The starting design is a nanobody directed at a cyanobacterial L,D-transpeptidase, possibly a single domain of the enzyme. It sits with CDR3 laid across strands and loops of the target, supported by CDR1 and CDR2. All structures and binding changes described here come from computation, and none has been measured in the lab.

Target: MTMRITIDLSDRRLTLYQGDTILHSYPIAVGREGWQTPTGEFEVQQMVQDPAWMNPFTREVIDGGHPRNPLGSYWIGFWTDGTNWVGMHGTPNPETVGTAASHGCIRLYNDDIQALFAQVRMGTPVTVVP

Starting nanobody: QVQLVESGGGLVQAGGSLRLSCAASGRTSSILTNGWFRQAPGKEREFVAAIYRNSGITYYADSVKGRFTISRDNAKNTVYLQMNSLKPEDTAVYYCAASRAVNYPTDERAYAYWGQGTQVTVSS

A model of the two together, with the target as the first chain:
């Protein structure tokens, strides 16, 4: 019953544990230089299917389900600076998974984020290591 | 879709308190953030307070911090704004709003749903 997530930024892997047992390991995109994903101990604090998203530069709102929405179909948020959030999400650009290409968020393949979303809940621990 | 109805506005003397309510109906499960905005005569509408539905994280405009408290009752789909130590400059029409966006809770452009507003008047 003790689900937890570990995100390894240098290996670009997300691992889902049940207790000490690895349930799944997923490749991820992470924040690029200048946009580093925060490290530390966090908890899942947002879970949304078909999230809408405001572009922080243009302030355009892109509805959930739209092809241009960078979050894909599932969002799991775990860190905020008071205005924006960092989280785990899908992507319309699967070719970036496994790279340091984001502005701080964790990208997964769409099938992988769907599977992860089904197995975690609000309050699930999230550990992010360099 | 989502309908928002404010209540609890009125006339109050400076230093007094009011509690505004915002009842939500419709497809409320998609709402991530509830917010309060206000517009005084001759001024632009401004952010007052916001609360994330699931985490309960709150944000406040500097002008109301320490005096106003946003809260919600998820079972009743109702958001509240407790306004204490009211000042004449708090006089405005107060709007309840709701957003589906995961970010920018202080920007009114992130909010898709709006109530019709309730008048708050603070006399000196």
């Amino acid at each position: 019953m003790t689900m937890r997530i570990t995100i390894d930024l240098s290996d670009r892997r997300l691992t889902l544990y049940q207790g000490d047992t690895i349930l799944h390991s997923y490749p991820i995109a992470v924040g690029r230089e200048g946009w580093q994903t925060p490290t530390g101990e966090f908890e899942v604090q947002q879970m949304v299917q078909d999230p809408a998203w405001m572009n922080p530069f243009t302030r355009e709102v892109i509805d959930g389900g739209h092809p241009r929405n960078p979050l894909g179909s599932y969002w799991i948020g775990f860190w905020t600076d008071g205005t924006n959030w960092v989280g785990m999400h899908g992507t319309p650009n699967p070719e970036t998974v496994g790279t340091a290409a984001s502005h701080g968020c964790i990208r997964l393949y769409n099938d992988d984020i769907q599977a992860l979303f089904a197995q975690v809940r609000m309050g699930t621990p999230v550990t992010v290591v360099p | 879709q989502v309908q928002l109805v404010e209540s609890g506005g009125g006339l109050v003397q400076a230093g007094g308190s009011l509690r505004l309510s915002c009842a939500a109906s419709g497809r409320t499960s998609s709402i991530l953030t509830n917010g309060w905005f206000r517009q005084a005569p001759g001024k632009e509408r401004e952010f007052v307070a916001a609360i994330y539905r699931n985490s309960g994280i709150t944000y406040y405009a500097d002008s109301v911090k320490g005096r106003f408290t946003i809260s919600r009752d998820n079972a009743k789909n109702t958001v509240y704004l407790q306004m204490n130590s009211l000042k004449p400059e708090d006089t405005a029409v107060y709007y309840c709003a709701a957003s589906r966006a995961v970010n920018y809770p202080t920007d009114e452009r992130a909010y898709a749903y709006w109530g019709q507003g309730t008048q708050v008047t603070v006399s000196s």

Numbering runs sequentially along each chain, without an antibody scheme. In the binder's CDR3, Val102 pairs its backbone with that of target Ala52, Asn103 hydrogen-bonds to target Met54 and Asn84, and Tyr104 lies against target Met54, Pro56, Arg59 and Thr83. The binder's Arg100 and Asp107 form salt bridges with target Asp63 and Arg59, respectively. From CDR1, Leu32 touches target Val48, and from CDR2, Tyr52 meets target Trp85. Substitutions always refer to the binder.

According to the prediction, the Ile57Leu + Asn103Tyr mutant binds far worse than the starting design. It has no reliable placement on the target, so its contacts cannot be read. Ile57 normally rests on target Trp85, and a tyrosine could hardly reproduce the short hydrogen bonds of Asn103, but either substitution may be responsible.

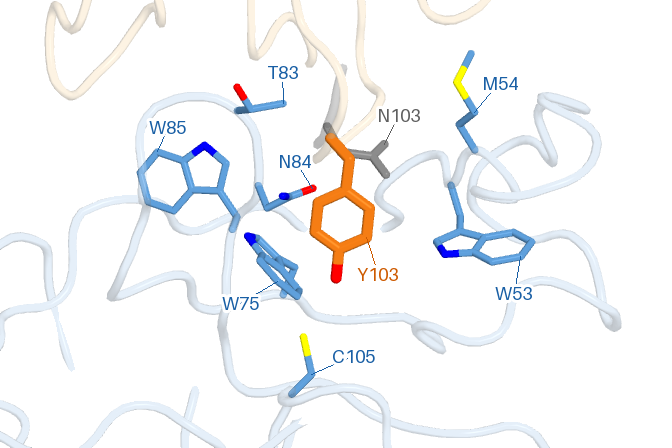
Asn103Tyr near target Met54, Asn84 and Trp85, with the old side chain in gray, the new one in orange and target residues in blue. Only one of the repeated predictions is pictured each time, with dashes for its possible hydrogen bonds; the text goes by what most predictions agree on, which may be fewer bonds.

For the Leu32Val mutant, predicted affinity improves greatly, making it the best design so far. Valine keeps the contact with target Val48, while the binder's Val102 gains a backbone hydrogen bond to target Trp85. The shorter side chain may let CDR3 settle closer.

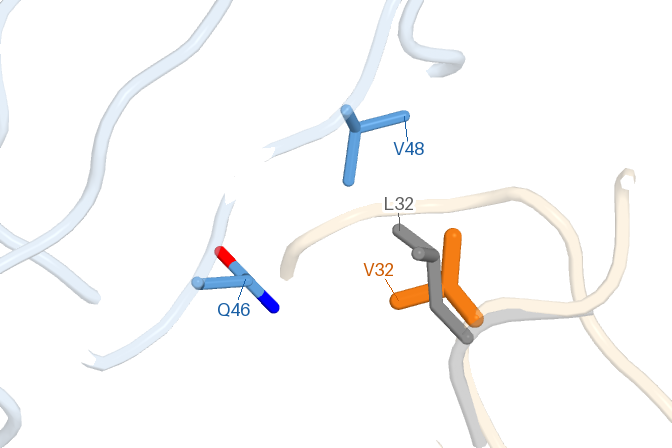
Leu32Val beside target Gln46 and Val48.

With Tyr52Phe + Tyr104Asn, the modelled hold on the target loosens, and the Leu32Val design stands. Phe52 still touches target Trp85 but cannot hydrogen-bond to it. Asn104 keeps the backbone bond to target Thr83, yet of the broad surface the ring covered, it packs only against target Met54. Both losses could contribute.

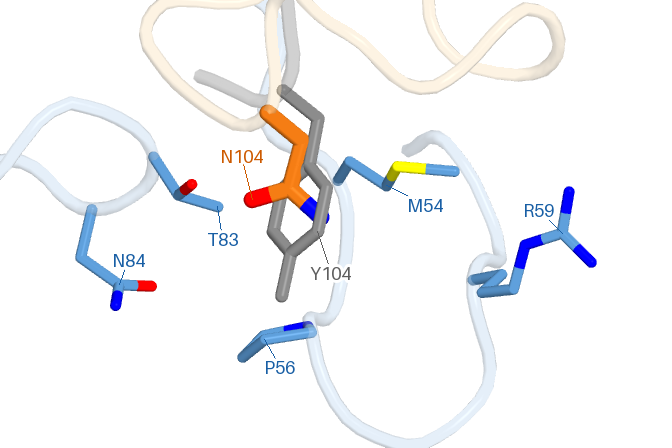
Tyr104Asn among target Met54, Pro56, Arg59, Thr83 and Asn84.

One would expect the Asn103Val + Arg109Gly mutant to bind much more weakly than the best design so far. No dependable binding geometry emerges. Valine has no amide for hydrogen bonding, and glycine removes a side chain that lay against target Arg59. The two effects cannot be separated.

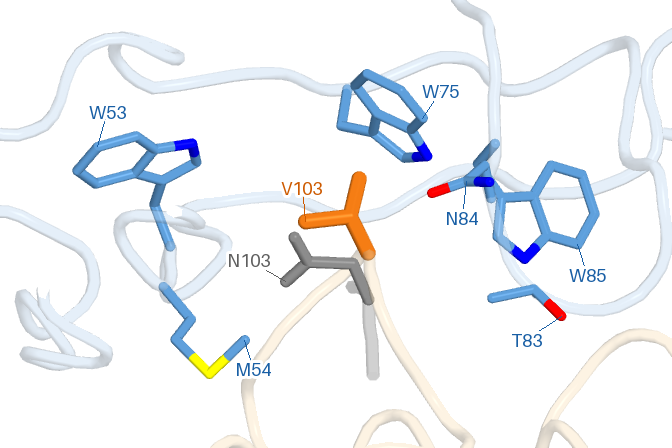
Asn103Val near target Trp53, Met54, Asn84 and Trp85.

The Ala110Thr mutant is predicted to bind better, and the substitution joins Leu32Val. Both residues touch target Met54, which the slightly larger threonine may fit more snugly. Elsewhere, the binder's Val102 leaves target Pro51 and its Arg109 stops packing against target Arg59, so the contacts offer no clear explanation for the gain.

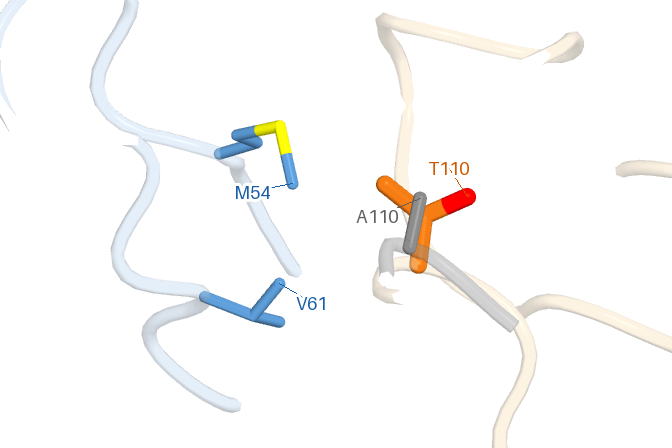
Ala110Thr beside target Met54 and Val61.

For Arg100Lys + Tyr104Asn, computed affinity declines steeply, and the pair is dropped. Lys100 retains a backbone bond to target Ala52 but lacks the salt bridge to target Asp63. Asn104 again covers little of the ring's footprint, and the neighboring Asn103 loses touch with target Asn84. Both mutants with Asn104 fare poorly, which suggests a need for the ring, although neither isolates it.

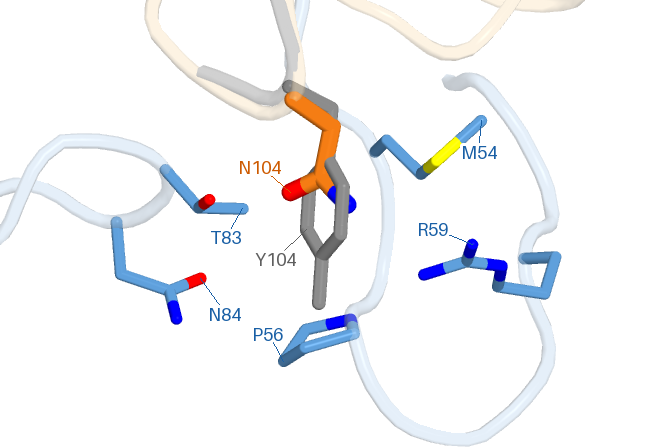
Tyr104Asn with target Met54, Pro56, Arg59, Thr83 and Asn84.

With Tyr104Phe, the predicted hold is essentially unchanged, and tyrosine stays. Phenylalanine gives up the hydrogen bond and packing with target Asn84 but still covers target Met54, Pro56, Arg59 and Thr83. The ring therefore appears to do the work, with little help from the hydroxyl.

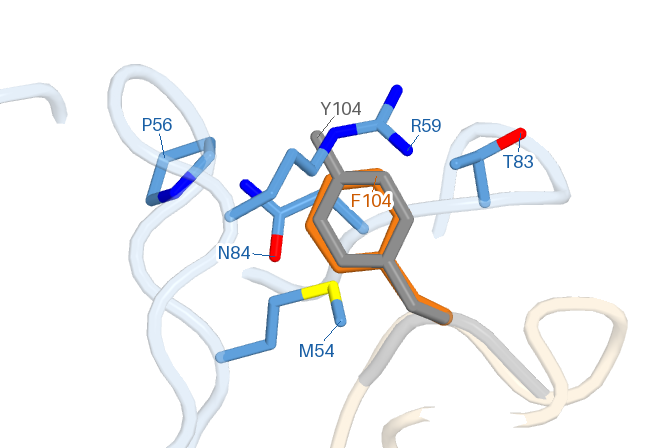
Tyr104Phe among target Met54, Pro56, Arg59, Thr83 and Asn84.

The Arg109Trp mutant would be expected to bind far more weakly, so arginine is retained. Tryptophan packs against target Arg59 and removes a close pairing of positive charges, which looks attractive locally. However, the binder's Arg100 loses its backbone bond to target Ala52, and its Asn103 parts from target Asn84. The bulky indole probably shifts CDR3, at a cost that new packing elsewhere does not repay.

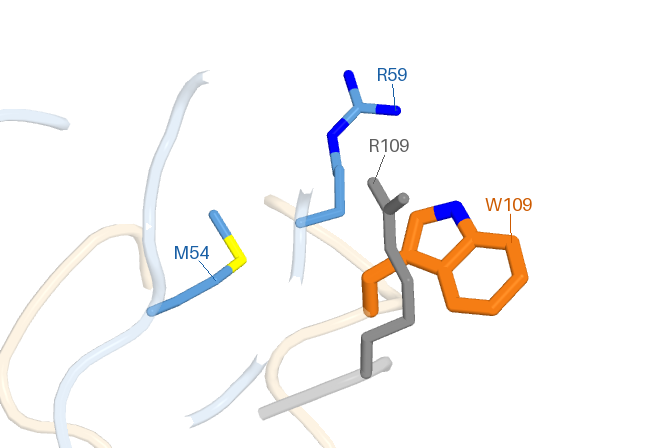
Arg109Trp beside target Met54 and Arg59.

By prediction, the Tyr59His mutant binds about as well as the best design so far, and it is not adopted. Histidine preserves the packing on target Gly82 and adds a hydrogen bond to its backbone. Such a bond may gain little if it merely replaces one to water.

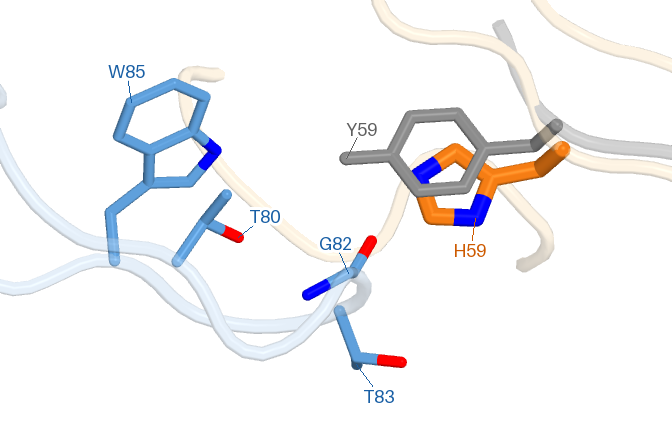
Tyr59His near target Thr80, Gly82, Thr83 and Trp85.

For Asn54Tyr + Thr110Ile, modelled affinity declines, and neither substitution is kept. The new residues meet the same partners as the old, target Met122 and Met54 respectively, while the binder's Val102 loses contact with target Gln46. Added bulk finds no new partner, but the contacts do not reveal which change is costly.

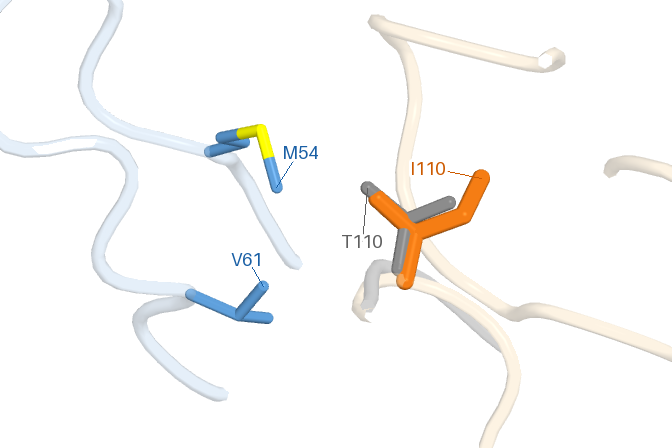
Thr110Ile beside target Met54 and Val61.

With Tyr52Gln, the computed hold stays much the same, and tyrosine remains. Glutamine still touches target Trp85 and trades the hydrogen bond there for bonds to target Gln46 and the backbone of target Gln45. These plausibly make up for the missing ring and for small losses along CDR3.

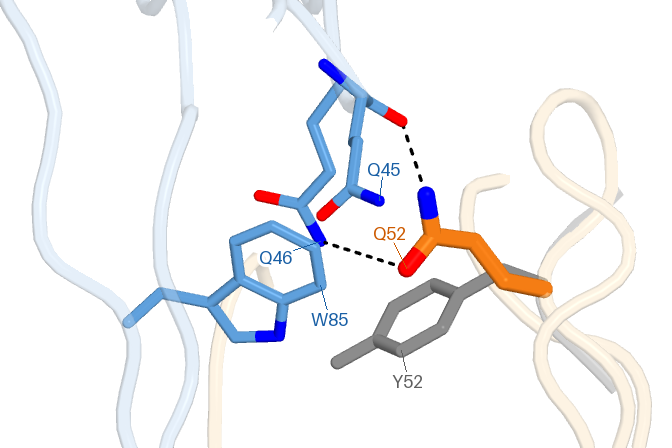
Tyr52Gln among target Gln45, Gln46 and Trp85.

One would expect the Val32Met mutant to bind more weakly, so valine stays. Methionine reaches target Gln46 as well as Val48, but the binder's Val102 loses both of those contacts and its backbone bond to target Trp85. As with leucine, a longer side chain seems to compete with CDR3 for space.

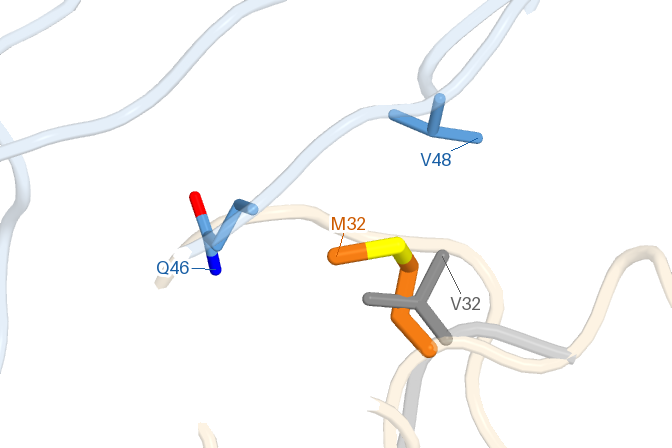
Val32Met beside target Gln46 and Val48.

The prediction has Tyr52Phe, on its own, binding worse than the best design so far, and it is set aside. The ring packs against target Gln46 and Trp85 without a hydrogen bond, and the salt bridge from binder Arg100 to target Asp63 also disappears. Since glutamine is tolerated, hydrogen bonding seems to matter more here than aromatic character.

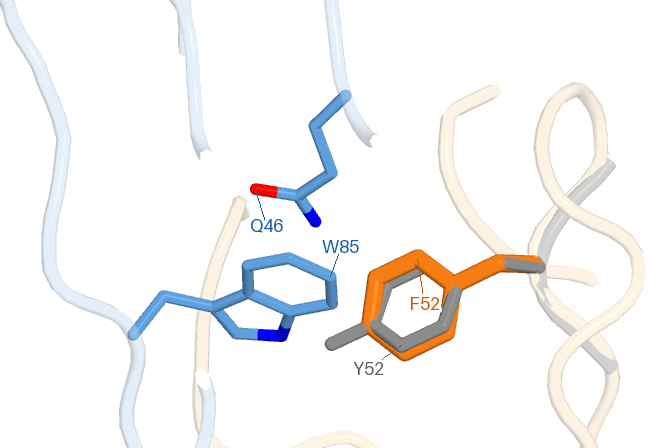
Tyr52Phe beside target Gln46 and Trp85.

For Asn103Leu + Tyr104Phe, predicted affinity falls sharply, and the pair is discarded. The binder cannot be placed with any certainty. Because Tyr104Phe alone makes little difference, Asn103Leu is the likely cause. Leucine is close to asparagine in size, which points to the lost hydrogen bonds with target Asn84 and the Met54 backbone.

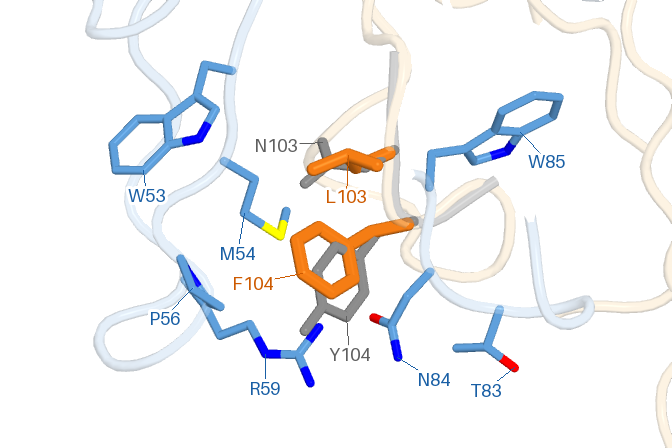
Asn103Leu + Tyr104Phe near target Met54, Pro56, Arg59, Thr83 and Asn84.

With Tyr59Ser + Ala101Val, the modelled hold tightens, and both substitutions are carried forward. Val101 reaches beyond target Ala52 to Trp53 and Met54, a nonpolar patch suited to its branched side chain. Ser59 makes no lasting contact, but the binder's Tyr52 now hydrogen-bonds to the backbone of target Gly82, where Tyr59 used to rest. Either change could account for the gain, which comes even though binder Arg100 loses its salt bridge and backbone bond.

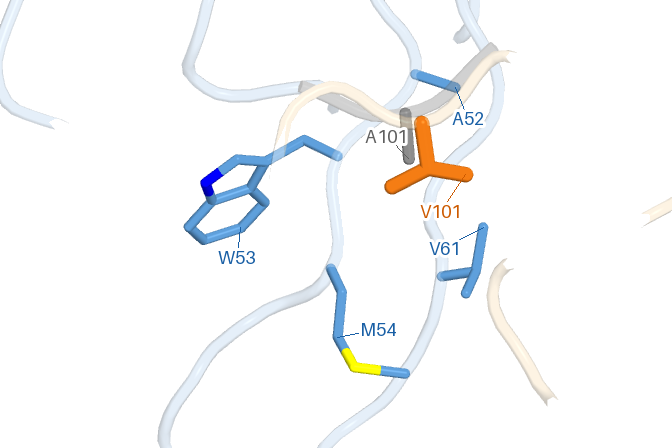
Ala101Val among target Ala52, Trp53, Met54 and Val61.

The Thr33Ala mutant would be expected to bind about as tightly as the best design so far, and threonine is left in place. Neither residue touches the target consistently. The bond from binder Tyr52 to target Gly82 disappears with little effect, suggesting that it contributes little.

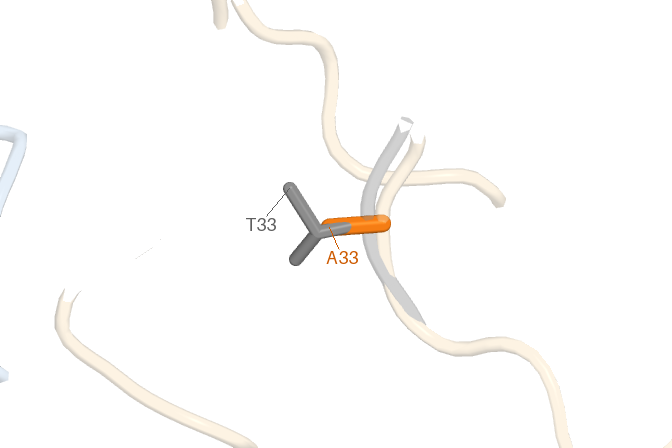
Thr33Ala, with no target residue close enough to be drawn.

The best design overall carries Leu32Val + Tyr59Ser + Ala101Val + Ala110Thr. Its interface is modelled with confidence, and it is predicted to bind far better than the starting design.

Final nanobody: QVQLVESGGGLVQAGGSLRLSCAASGRTSSIVTNGWFRQAPGKEREFVAAIYRNSGITSYADSVKGRFTISRDNAKNTVYLQMNSLKPEDTAVYYCAASRVVNYPTDERTYAYWGQGTQVTVSS

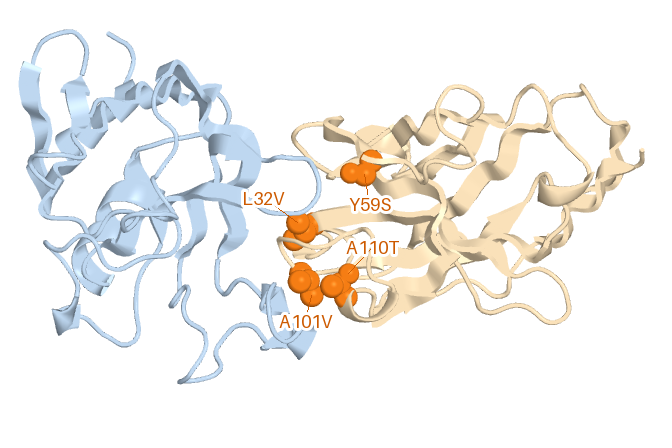
The final complex, with the target in pale blue, the binder in pale orange and the side chains that differ from the start as orange spheres.

The predictions favor a binder whose CDR3 lies undisturbed across the target, with positions 101 to 104 carrying the interface. Val102 anchors the loop through backbone hydrogen bonds and packing around target Val48, Trp53 and Trp75. Position 103 appears to need the amide of asparagine, and position 104 an aromatic ring over target Met54, Pro56 and Arg59. Around target Met54, modest branched side chains are favored: threonine at 110 and probably valine at 101. The binder's Asp107 keeps its salt bridge to target Arg59, although it is never varied.

Outside CDR3, the predictions favor a short nonpolar residue at binder position 32, against target Val48, and a hydrogen-bonding side chain at 52, near target Trp85. Positions 33 and 59 appear tolerant. They disfavor long side chains at 32, phenylalanine at 52, hydrophobic replacements at 103 and tryptophan at 109. On this target, a new local contact seems to help only if it leaves the core of CDR3 seated.